Mutating an antibody against Holo from Streptomyces

The target is Holo, from an unclassified Streptomyces, and the sequence may be one domain of it: MSRPVTQVKEWILRRHPDRSDIPADLDLIENRLIDSLAFAEFLFLLEELSGRSIDRDNLQVDDFRTLTSIEEKFLGVVAR

The starting design is an antibody Fv: VH: QVQLQHSGGGLEQPGGSLRISCAASGFTVDDVDMSWVRQAPGKGLQWVSTINAIFNYIHYADSVRGRFTVSRDTSKNMVYLQMNSLRVEDTALYYCVKEDESGEFWGQGTLVTVSS VL: DIQMTQSPATLSVSPGETVTLSCRASQSIDRGVAWYRHKAGQAPMILVSGASNLASGAPARFSGSGYGTEFTLTITSLQSEDFAVYYCLQTLESPPTFGQGTKVEVK

Predicted starting complex, target first:
């Protein structure tokens, strides 16, 4: 299995075939790489990869700005 | 059917303020990213701003940052561009644009003229 | 910011001809290019996205290609509505930036 953050990158890239890669520090929000129509699926992916619930009523834009921020905020390894 | 209806254009003096509007039908403005693009007379197209649907985060072109503000009114299904500290170079035809995975739709634009 | 440079600035052609318009990016943008047709008095119309994907509702006579820094739009069998200004747009990195336009006019 690839690292969780790599699976997040691949999920985003499948929806944006006009680019071949996403640097870890690229601003995903300003570059419109997190689609509003697919955002619920994106949150579900993060919950599945982390094994934790995400509080959908208190989302902060800065937690989603980069792959690095997403990894730090959401993708710690959780024993099940 | 998607429609974008512009209003609020007109003539202003440098340093003045003007609000232009885009009324949407056929979709909810909160569900998609919305953009403003402008074209000065005899010039090409220039992106002005985009409001992100998920976080209501707004990204502005450097030439307008601090002077222009984008907002939405969900109850009226409208997008606004508040333009303050207007300059002659802000003279342009302003388009609102709906952008999502399914496609892209442009309004017909409203003219803003800034002159002494 | 990424600069998009279009050529030629003006192209004089006859109806029914096939033409190719060019767009160059100041740095690699992979396939992050869209093409627009803009007739005076009308809203711009998207023709191609992702360098080569024909947009919904765009006529089949339009096709795009390119990768990296060099991109083209080809129009086969020009119709009367195709005499207009064409813009390329890069969307790979913010801020999105348009080329300066190519005017296609009747000979």
């Amino acid at each position: 299995m690839s690292r969780p953050v790599t699976q997040v990158k691949e999920w985003i890239l499948r929806r944006h075939p006009d680019r071949s890669d996403i640097p870890a520090d690229l601003d995903l929000i300003e570059n419109r790489l997190i689609d509003s129509l697919a955002f619920a699926e994106f949150l579900f992916l993060l919950e599945e990869l982390s094994g934790r619930s995400i509080d959908r009523d208190n989302l902060q834009v800065d937690d989603f700005r980069t792959l690095t921020s997403i990894e730090e905020k959401f993708l710690g390894v959780v024993a099940r | 059917q998607v429609q974008l209806q512009h209003s609020g254009g007109g003539l202003e003096q440098p340093g003045g303020s003007l609000r232009i509007s885009c009324a949407a039908s056929g979709f909810t403005v909160d569900d998609v990213d919305m953009s403003w693009v402008r074209q000065a007379p005899g010039k090409g197209l220039q992106w002005v701003s985009t409001i992100n649907a998920i976080f209501n985060y707004i990204h502005y072109a450097d030439s307008v940052r601090g002077r222009f503000t984008v907002s939405r009114d969900t109850s009226k299904n409208m997008v606004y561009l508040q333009m303050n500290s207007l300059r002659v170079e802000d003279t342009a035809l302003y388009y609102c644009v709906k952008e999502d995975e399914s496609g892209e739709f442009w309004g017909q634009g409203t003219l803003v003229t800034v002159s002494s | 910011d990424i600069q998009m440079t279009q050529s030629p600035a003006t192209l004089s052609v006859s109806p029914g001809e096939t033409v190719t318009l060019s767009c160059r990016a100041s740095q690699s943008i992979d396939r992050g290019v869209a093409w627009y047709r803009h007739k005076a008095g009308q809203a711009p119309m998207i023709l191609v996205s992702g360098a080569s994907n024909l947009a919904s509702g765009a006529p089949a006579r339009f096709s795009g290609s390119g990768y990296g820094t060099e991109f083209t739009l080809t129009i086969t069998s020009l119709q009367s509505e195709d005499f207009a200004v064409y813009y390329c747009l890069q969307t790979l990195e913010s801020p999105p930036t348009f080329g300066q336009g190519t005017k296609v006019e009747v000979k």

Structures and binding effects here are plausible, but all are computed, not measured. Numbering is sequential along each chain. Binder residues carry VH or VL, and all others belong to the target.

At the start, CDR-H2 lies against a largely hydrophobic target patch that includes I29, I34, F39, V61 and F64. VH D33 and VH E99 form salt bridges with target R32, while VL meets the D18–S20 loop and the helical E30 and N31. Each variant is built on, and compared with, the best design so far, called the reference.

Problem. VH Y57, in CDR-H2, contacts target I29, E30 and R65 and hydrogen-bonds to E30. Is VH Y57F predicted to make a weaker binder?

Solution. Yes, weaker. Phenylalanine keeps only the R65 contact. Without the hydroxyl, it probably lacks a polar anchor among these charged neighbours.

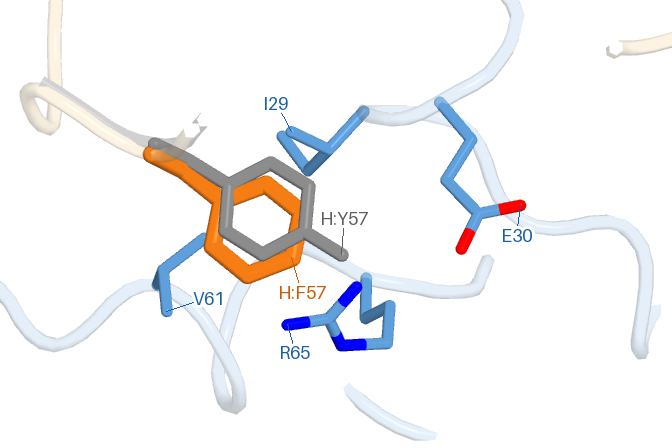
VH Y57F beside target I29, E30, V61 and R65, with the old side chain gray, the new one orange and target residues blue. Here and below, any dashes link polar atoms that lie close in one sampled model; only those that persist from model to model count as bonds in the text.

Problem. VH Y57Q replaces the same tyrosine, and VL G32A changes a CDR-L1 glycine that grazes target D18. Is this variant predicted to bind more strongly?

Solution. Yes, it appears to, and it becomes the reference. VH Q57 rests against I29 and V61 and hydrogen-bonds to R65, while VL A32 still only grazes D18. Elsewhere, VH S35 gains a hydrogen bond to R32, and VL S94 one to E30. A neutral polar side chain may suit this edge of the patch, though the mutations share the credit.

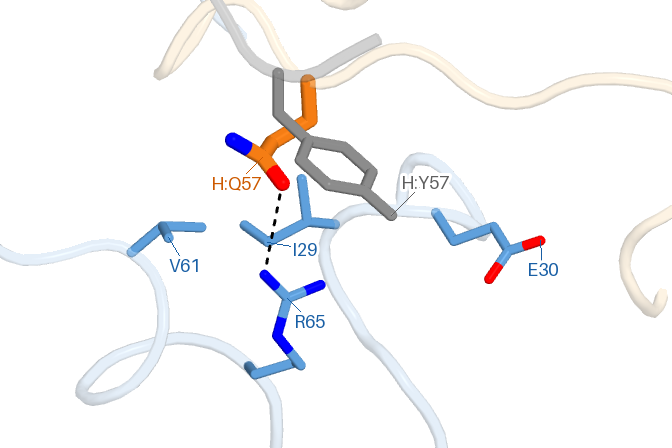
VH Y57Q with target I29, E30, V61 and R65.

Problem. VH F55 sits against target I29, F39, L59, Q60, V61 and F64. VL R31 contacts D18 and makes a backbone hydrogen bond with it. Characterise the predicted outcome of VH F55P with VL R31N.

Solution. Greatly impaired binding, with no reliable placement on the target. Proline probably cannot fill the ring's space and may bend CDR-H2, although VL R31N could contribute.

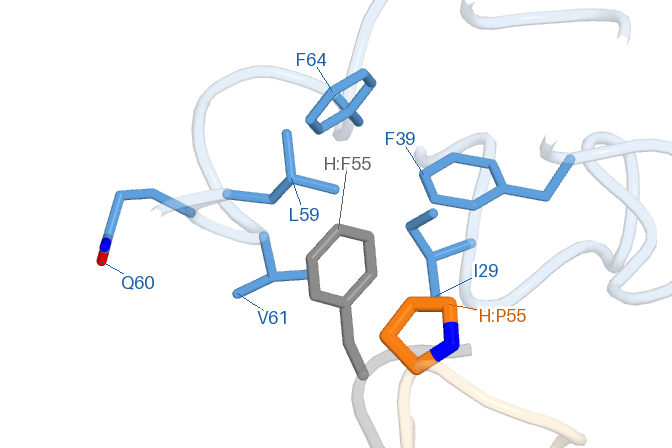
VH F55P, overlaid on the reference pose, with target I29, F39, V61 and F64.

Problem. VH S35 hydrogen-bonds to target R32. VL S94, in CDR-L3, bonds to E30 and, through its backbone, to N31. Could VH S35P with VL S94R cost the binder some of its modelled grip?

Solution. Yes, the predicted grip loosens sharply, and no dependable pose emerges. Proline may distort the VH strand, and arginine may be too large for the serine's place.

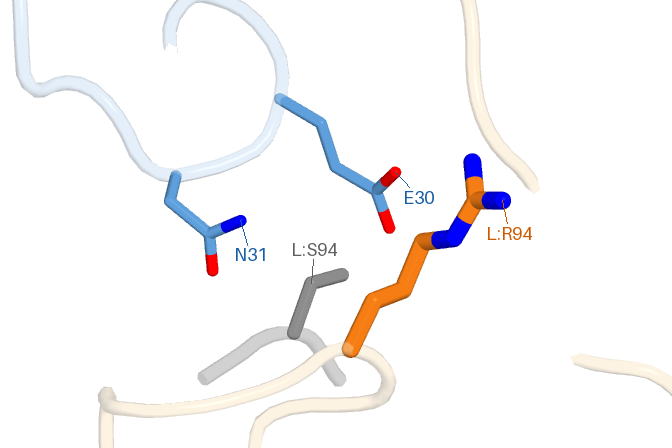
VL S94R with target E30 and N31.

Problem. VH I54 leans on target I34 and F39, while VL E93 only brushes N31. Does VH I54N with VL E93Q reduce predicted affinity?

Solution. Yes, it seems to fall steeply. VH N54 hydrogen-bonds to the I34 backbone and touches S36 and F39, while VL Q93 stays peripheral. The new bond may be poor compensation for lost hydrophobic packing.

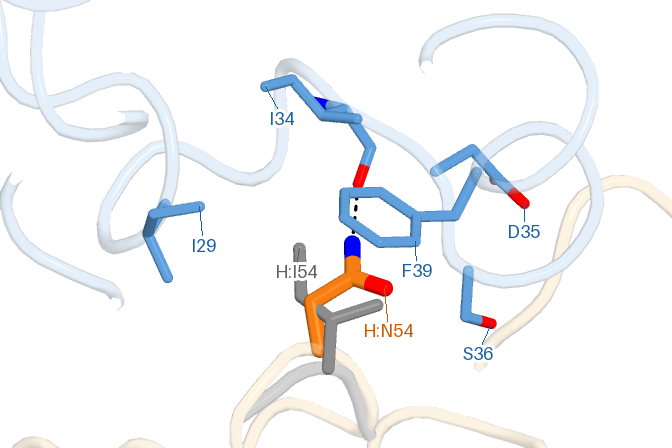
VH I54N with target I34, S36 and F39.

Problem. VL A32 grazes target D18, and VL P96 has no stable target contact. Is VL A32L with VL P96L predicted to be better, worse or the same for binding?

Solution. Much worse, and its position on the target is uncertain. The old contacts do not explain this, though leucine might crowd the D18 loop, or CDR-L3 might need its proline.

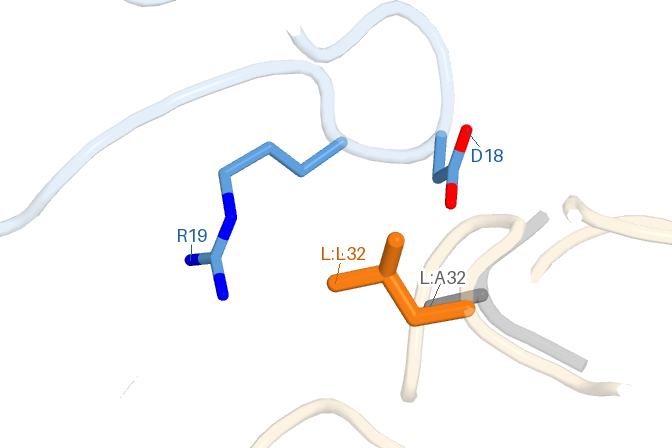
VL A32L, overlaid on the reference pose, with target D18 and R19.

Problem. VH I54V shortens the side chain on target I34 and F39, and VL E93D shortens the one near N31. Is the result a weaker binder in the model?

Solution. Yes, it is predicted to be weaker. VH V54 touches D35 and S36 instead, and VL D93 skims L26 and N31. Valine is hydrophobic but perhaps too short to reach I34 and F39.

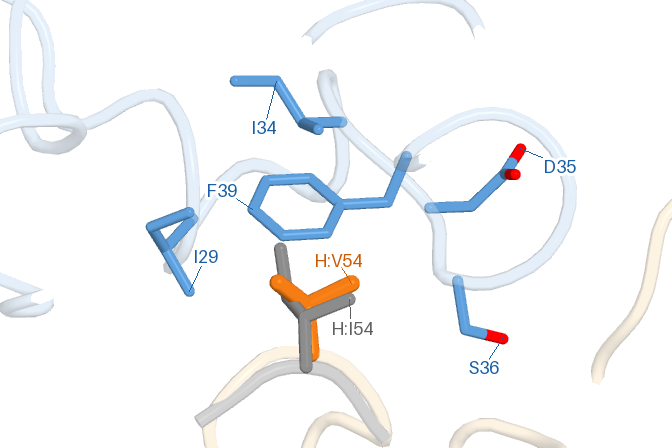
VH I54V with target I34, D35, S36 and F39.

Problem. VH F55 occupies the hydrophobic patch. VL L92 lies along target R19 and hydrogen-bonds to it through its backbone. Is VH F55K with VL L92K predicted to bind more strongly?

Solution. No, it appears to bind far more weakly, with no trustworthy pose. One lysine would bring charge into a nonpolar site and the other would face an arginine, so either could be responsible.

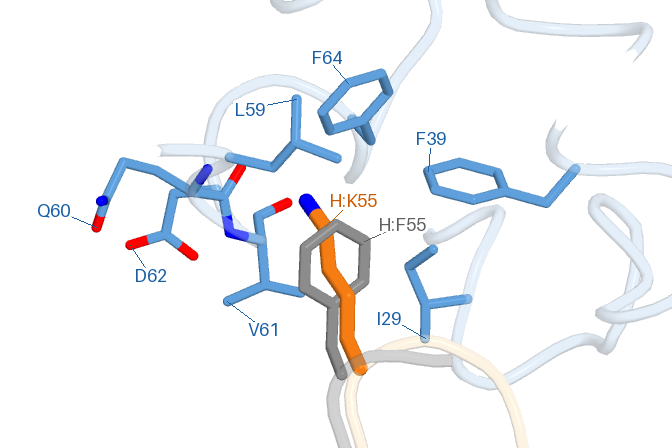
VH F55K, overlaid on the reference pose, with target I29, F39, V61 and F64.

Problem. VH S35 hydrogen-bonds to target R32, and VL G50, in CDR-L2, lightly touches D18. Characterise the computed outcome of VH S35D with VL G50S.

Solution. Essentially unchanged predicted binding, so the reference stays. VH D35 forms a salt bridge with R32, and VL S50 remains marginal. R32 already has two acidic partners, so a third may add little.

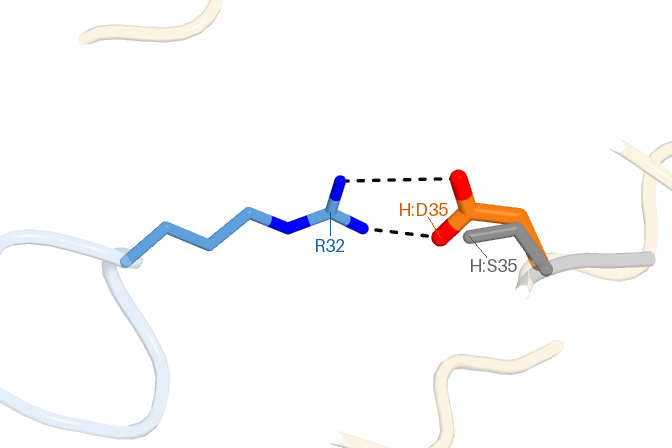
VH S35D with target R32.

Problem. VH D33, in CDR-H1, pairs with target R32, and VL L92 lies along R19. Could VH D33E with VL L92M loosen the predicted grip?

Solution. Yes, it loosens. VH E33 keeps the salt bridge and adds packing on R32, and VL M92 keeps the R19 interactions. The contacts give no clear cause, though both new side chains are more flexible.

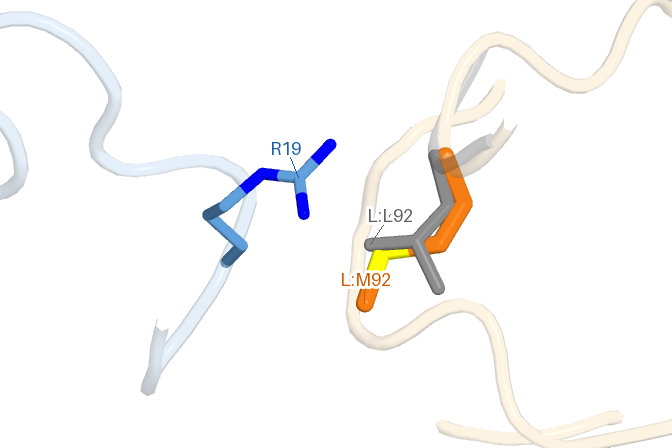
VL L92M with target R19.

Problem. VL L92F alone puts a ring in place of the leucine along target R19. Does it reduce predicted affinity?

Solution. No, affinity seems to increase, and this becomes the reference. VL F92 keeps the packing and backbone bond, while VL A32 gains both with D18. VH S35 loses its bond to R32, and VH F55 its I29 contact. An aromatic face probably suits arginine's flat, charged end.

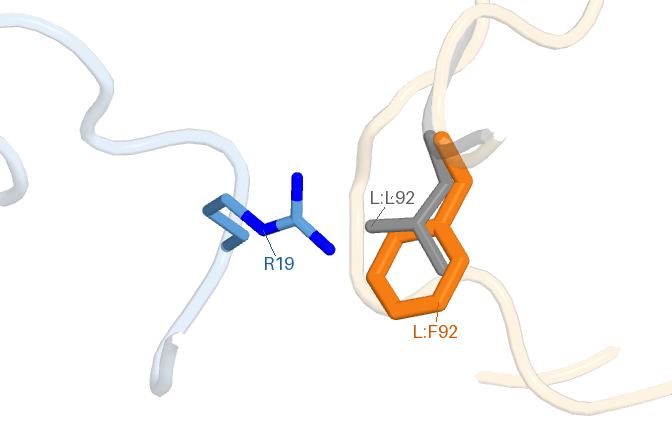
VL L92F with target R19.

Problem. VH F55 now contacts target F39, L59, Q60, V61 and F64, and VL R31 still holds D18. Is VH F55R with VL R31S expected to bind better, worse or the same?

Solution. Far worse, with no convincing pose. All three replacements of VH F55 fare this way, suggesting that the patch needs its hydrophobic ring, although each comes with a second mutation.

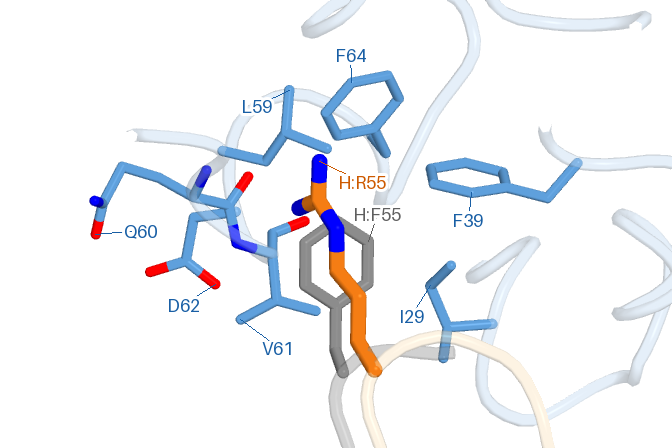
VH F55R, overlaid on the reference pose, with target F39, L59, V61 and F64.

Problem. VL D30 contacts target R19 and hydrogen-bonds to the side chain and backbone of S20. VL S94 bonds to E30 and N31. Does VL D30T with VL S94D make a weaker predicted binder?

Solution. Yes, much weaker, and the model cannot settle on a pose. Threonine may fail to hold S20, and the new aspartate would probably repel E30.

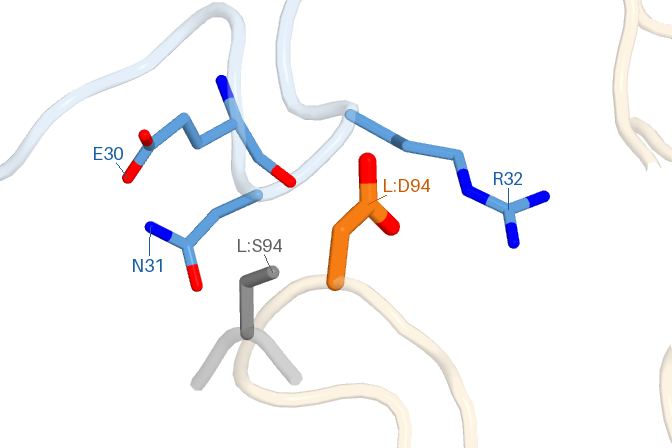
VL S94D with target E30, N31 and R32.

Problem. VH N52, in CDR-H2, only skims target I29 and R32, while VH I54 contacts I34, S36 and F39. Is VH N52L with VH I54L predicted to bind more strongly?

Solution. Yes, it appears stronger, and both mutations enter the reference. VH L52 settles against I29 and R32, and VH L54 adds I29 and D35 to the earlier contacts. VH T50 gains a hydrogen bond to R32, while VH D31 loses one to S36. Together, the leucines probably cover the patch more fully.

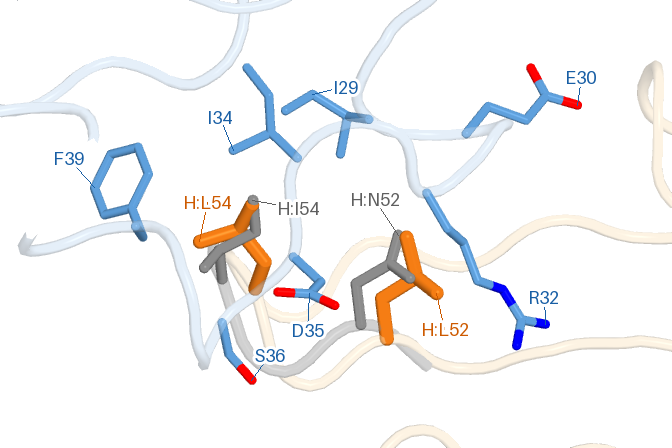
VH N52L and VH I54L with target I29, R32, I34 and F39.

Problem. VL E93 lightly touches target L26 and N31. Characterise the predicted outcome of VL E93T.

Solution. About the same binding, so the mutation is not kept. Threonine only brushes N31, and the glutamate's charge apparently matters little.

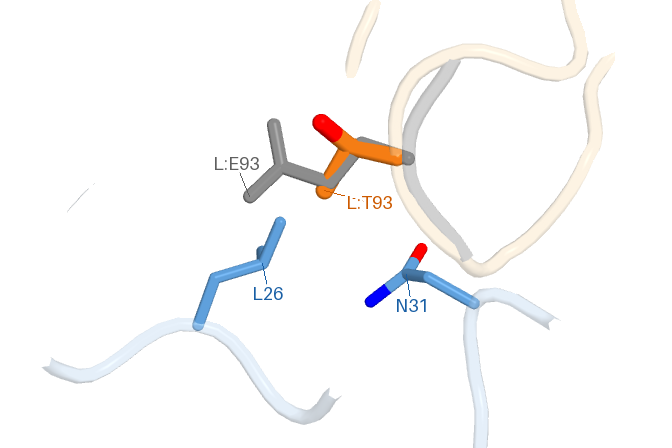
VL E93T with target L26 and N31.

Problem. VL F92 lies on target R19, and VL E93 is near L26 and N31. Could VL F92P with VL E93D cost some predicted grip?

Solution. Yes, a great deal. VL P92 keeps the backbone bond but loses the packing on R19, and VL D93 only grazes N31. Losing the ring is a likely cause, though both variants carrying VL E93D fare poorly.

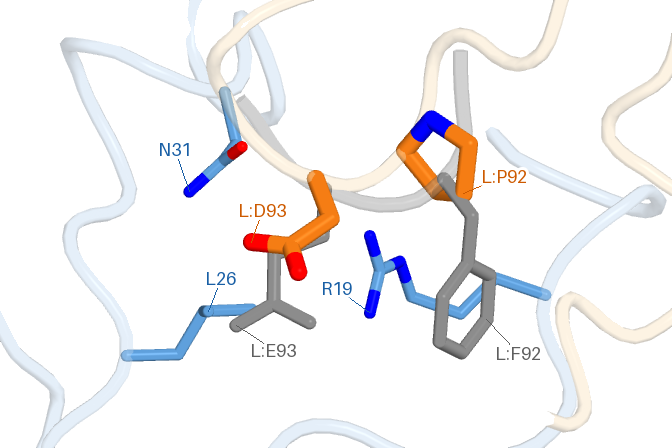
VL F92P and VL E93D with target R19, L26 and N31.

Problem. VL F92 covers target R19, and VL S94 bonds to E30 and N31. Does VL F92V with VL S94T reduce computed affinity?

Solution. Yes, it seems to drop sharply. VL V92 keeps both R19 interactions, but VL T94 loses the hydrogen bond to E30. That loss and valine's smaller surface may both matter.

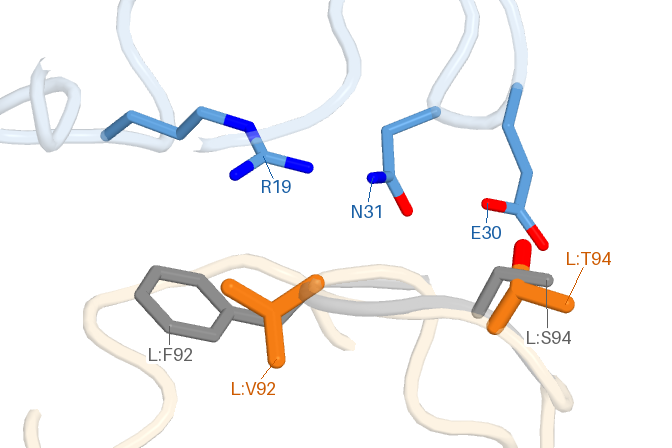
VL F92V and VL S94T with target R19, E30 and N31.

Problem. VH Q57 contacts target I29 and V61 and bonds to R65, while VL E93 skims L26 and N31. Is VH Q57R with VL E93F predicted to be better, worse or the same?

Solution. Much worse. VH R57 keeps only the V61 packing and brings positive charge close to R65, while VL F93 rests on L26. Repulsion in place of a hydrogen bond is a plausible cause.

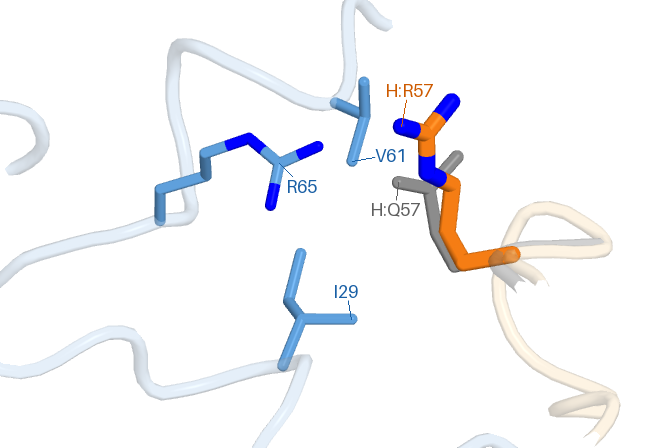
VH Q57R with target I29, V61 and R65.

The best design carries VH N52L, VH I54L, VH Y57Q, VL G32A and VL L92F. It has a confidently modelled interface and is predicted to bind far better than the start.

Its sequence is: VH: QVQLQHSGGGLEQPGGSLRISCAASGFTVDDVDMSWVRQAPGKGLQWVSTILALFNQIHYADSVRGRFTVSRDTSKNMVYLQMNSLRVEDTALYYCVKEDESGEFWGQGTLVTVSS VL: DIQMTQSPATLSVSPGETVTLSCRASQSIDRAVAWYRHKAGQAPMILVSGASNLASGAPARFSGSGYGTEFTLTITSLQSEDFAVYYCLQTFESPPTFGQGTKVEVK

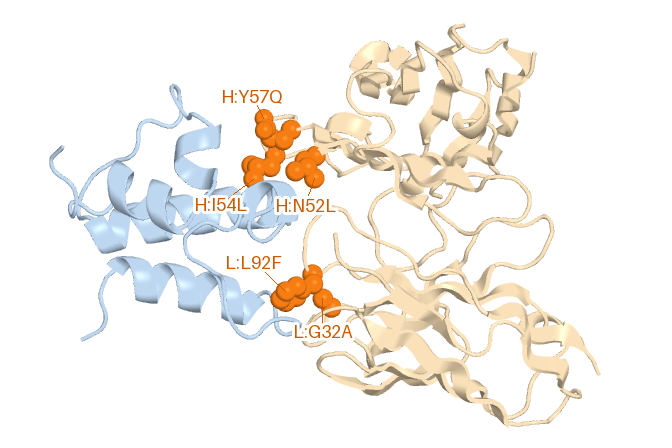
The final complex, with the target pale blue, the binder pale orange and side chains that differ from the start as orange spheres.

Against this target, the predictions favor a hydrophobic CDR-H2, with leucines at VH 52 and VH 54 over I29, I34 and F39, and phenylalanine at VH 55 against F39, V61 and F64. Beside them, they favor neutral, polar VH Q57 for R65, and retain acidic VH D33 and VH E99 for R32. On the other chain, they favor aromatic VL F92 on R19, with VL D30 holding S20, VL R31 and small VL A32 beside D18, and VL S94 bonding to E30 and N31. VL 93 tolerates threonine.

Although paired mutations leave individual blame uncertain, the predictions argue against charge or proline at VH 55, short or polar residues at VH 54, small ones at VL 92, and like charges facing R19, E30 or R65.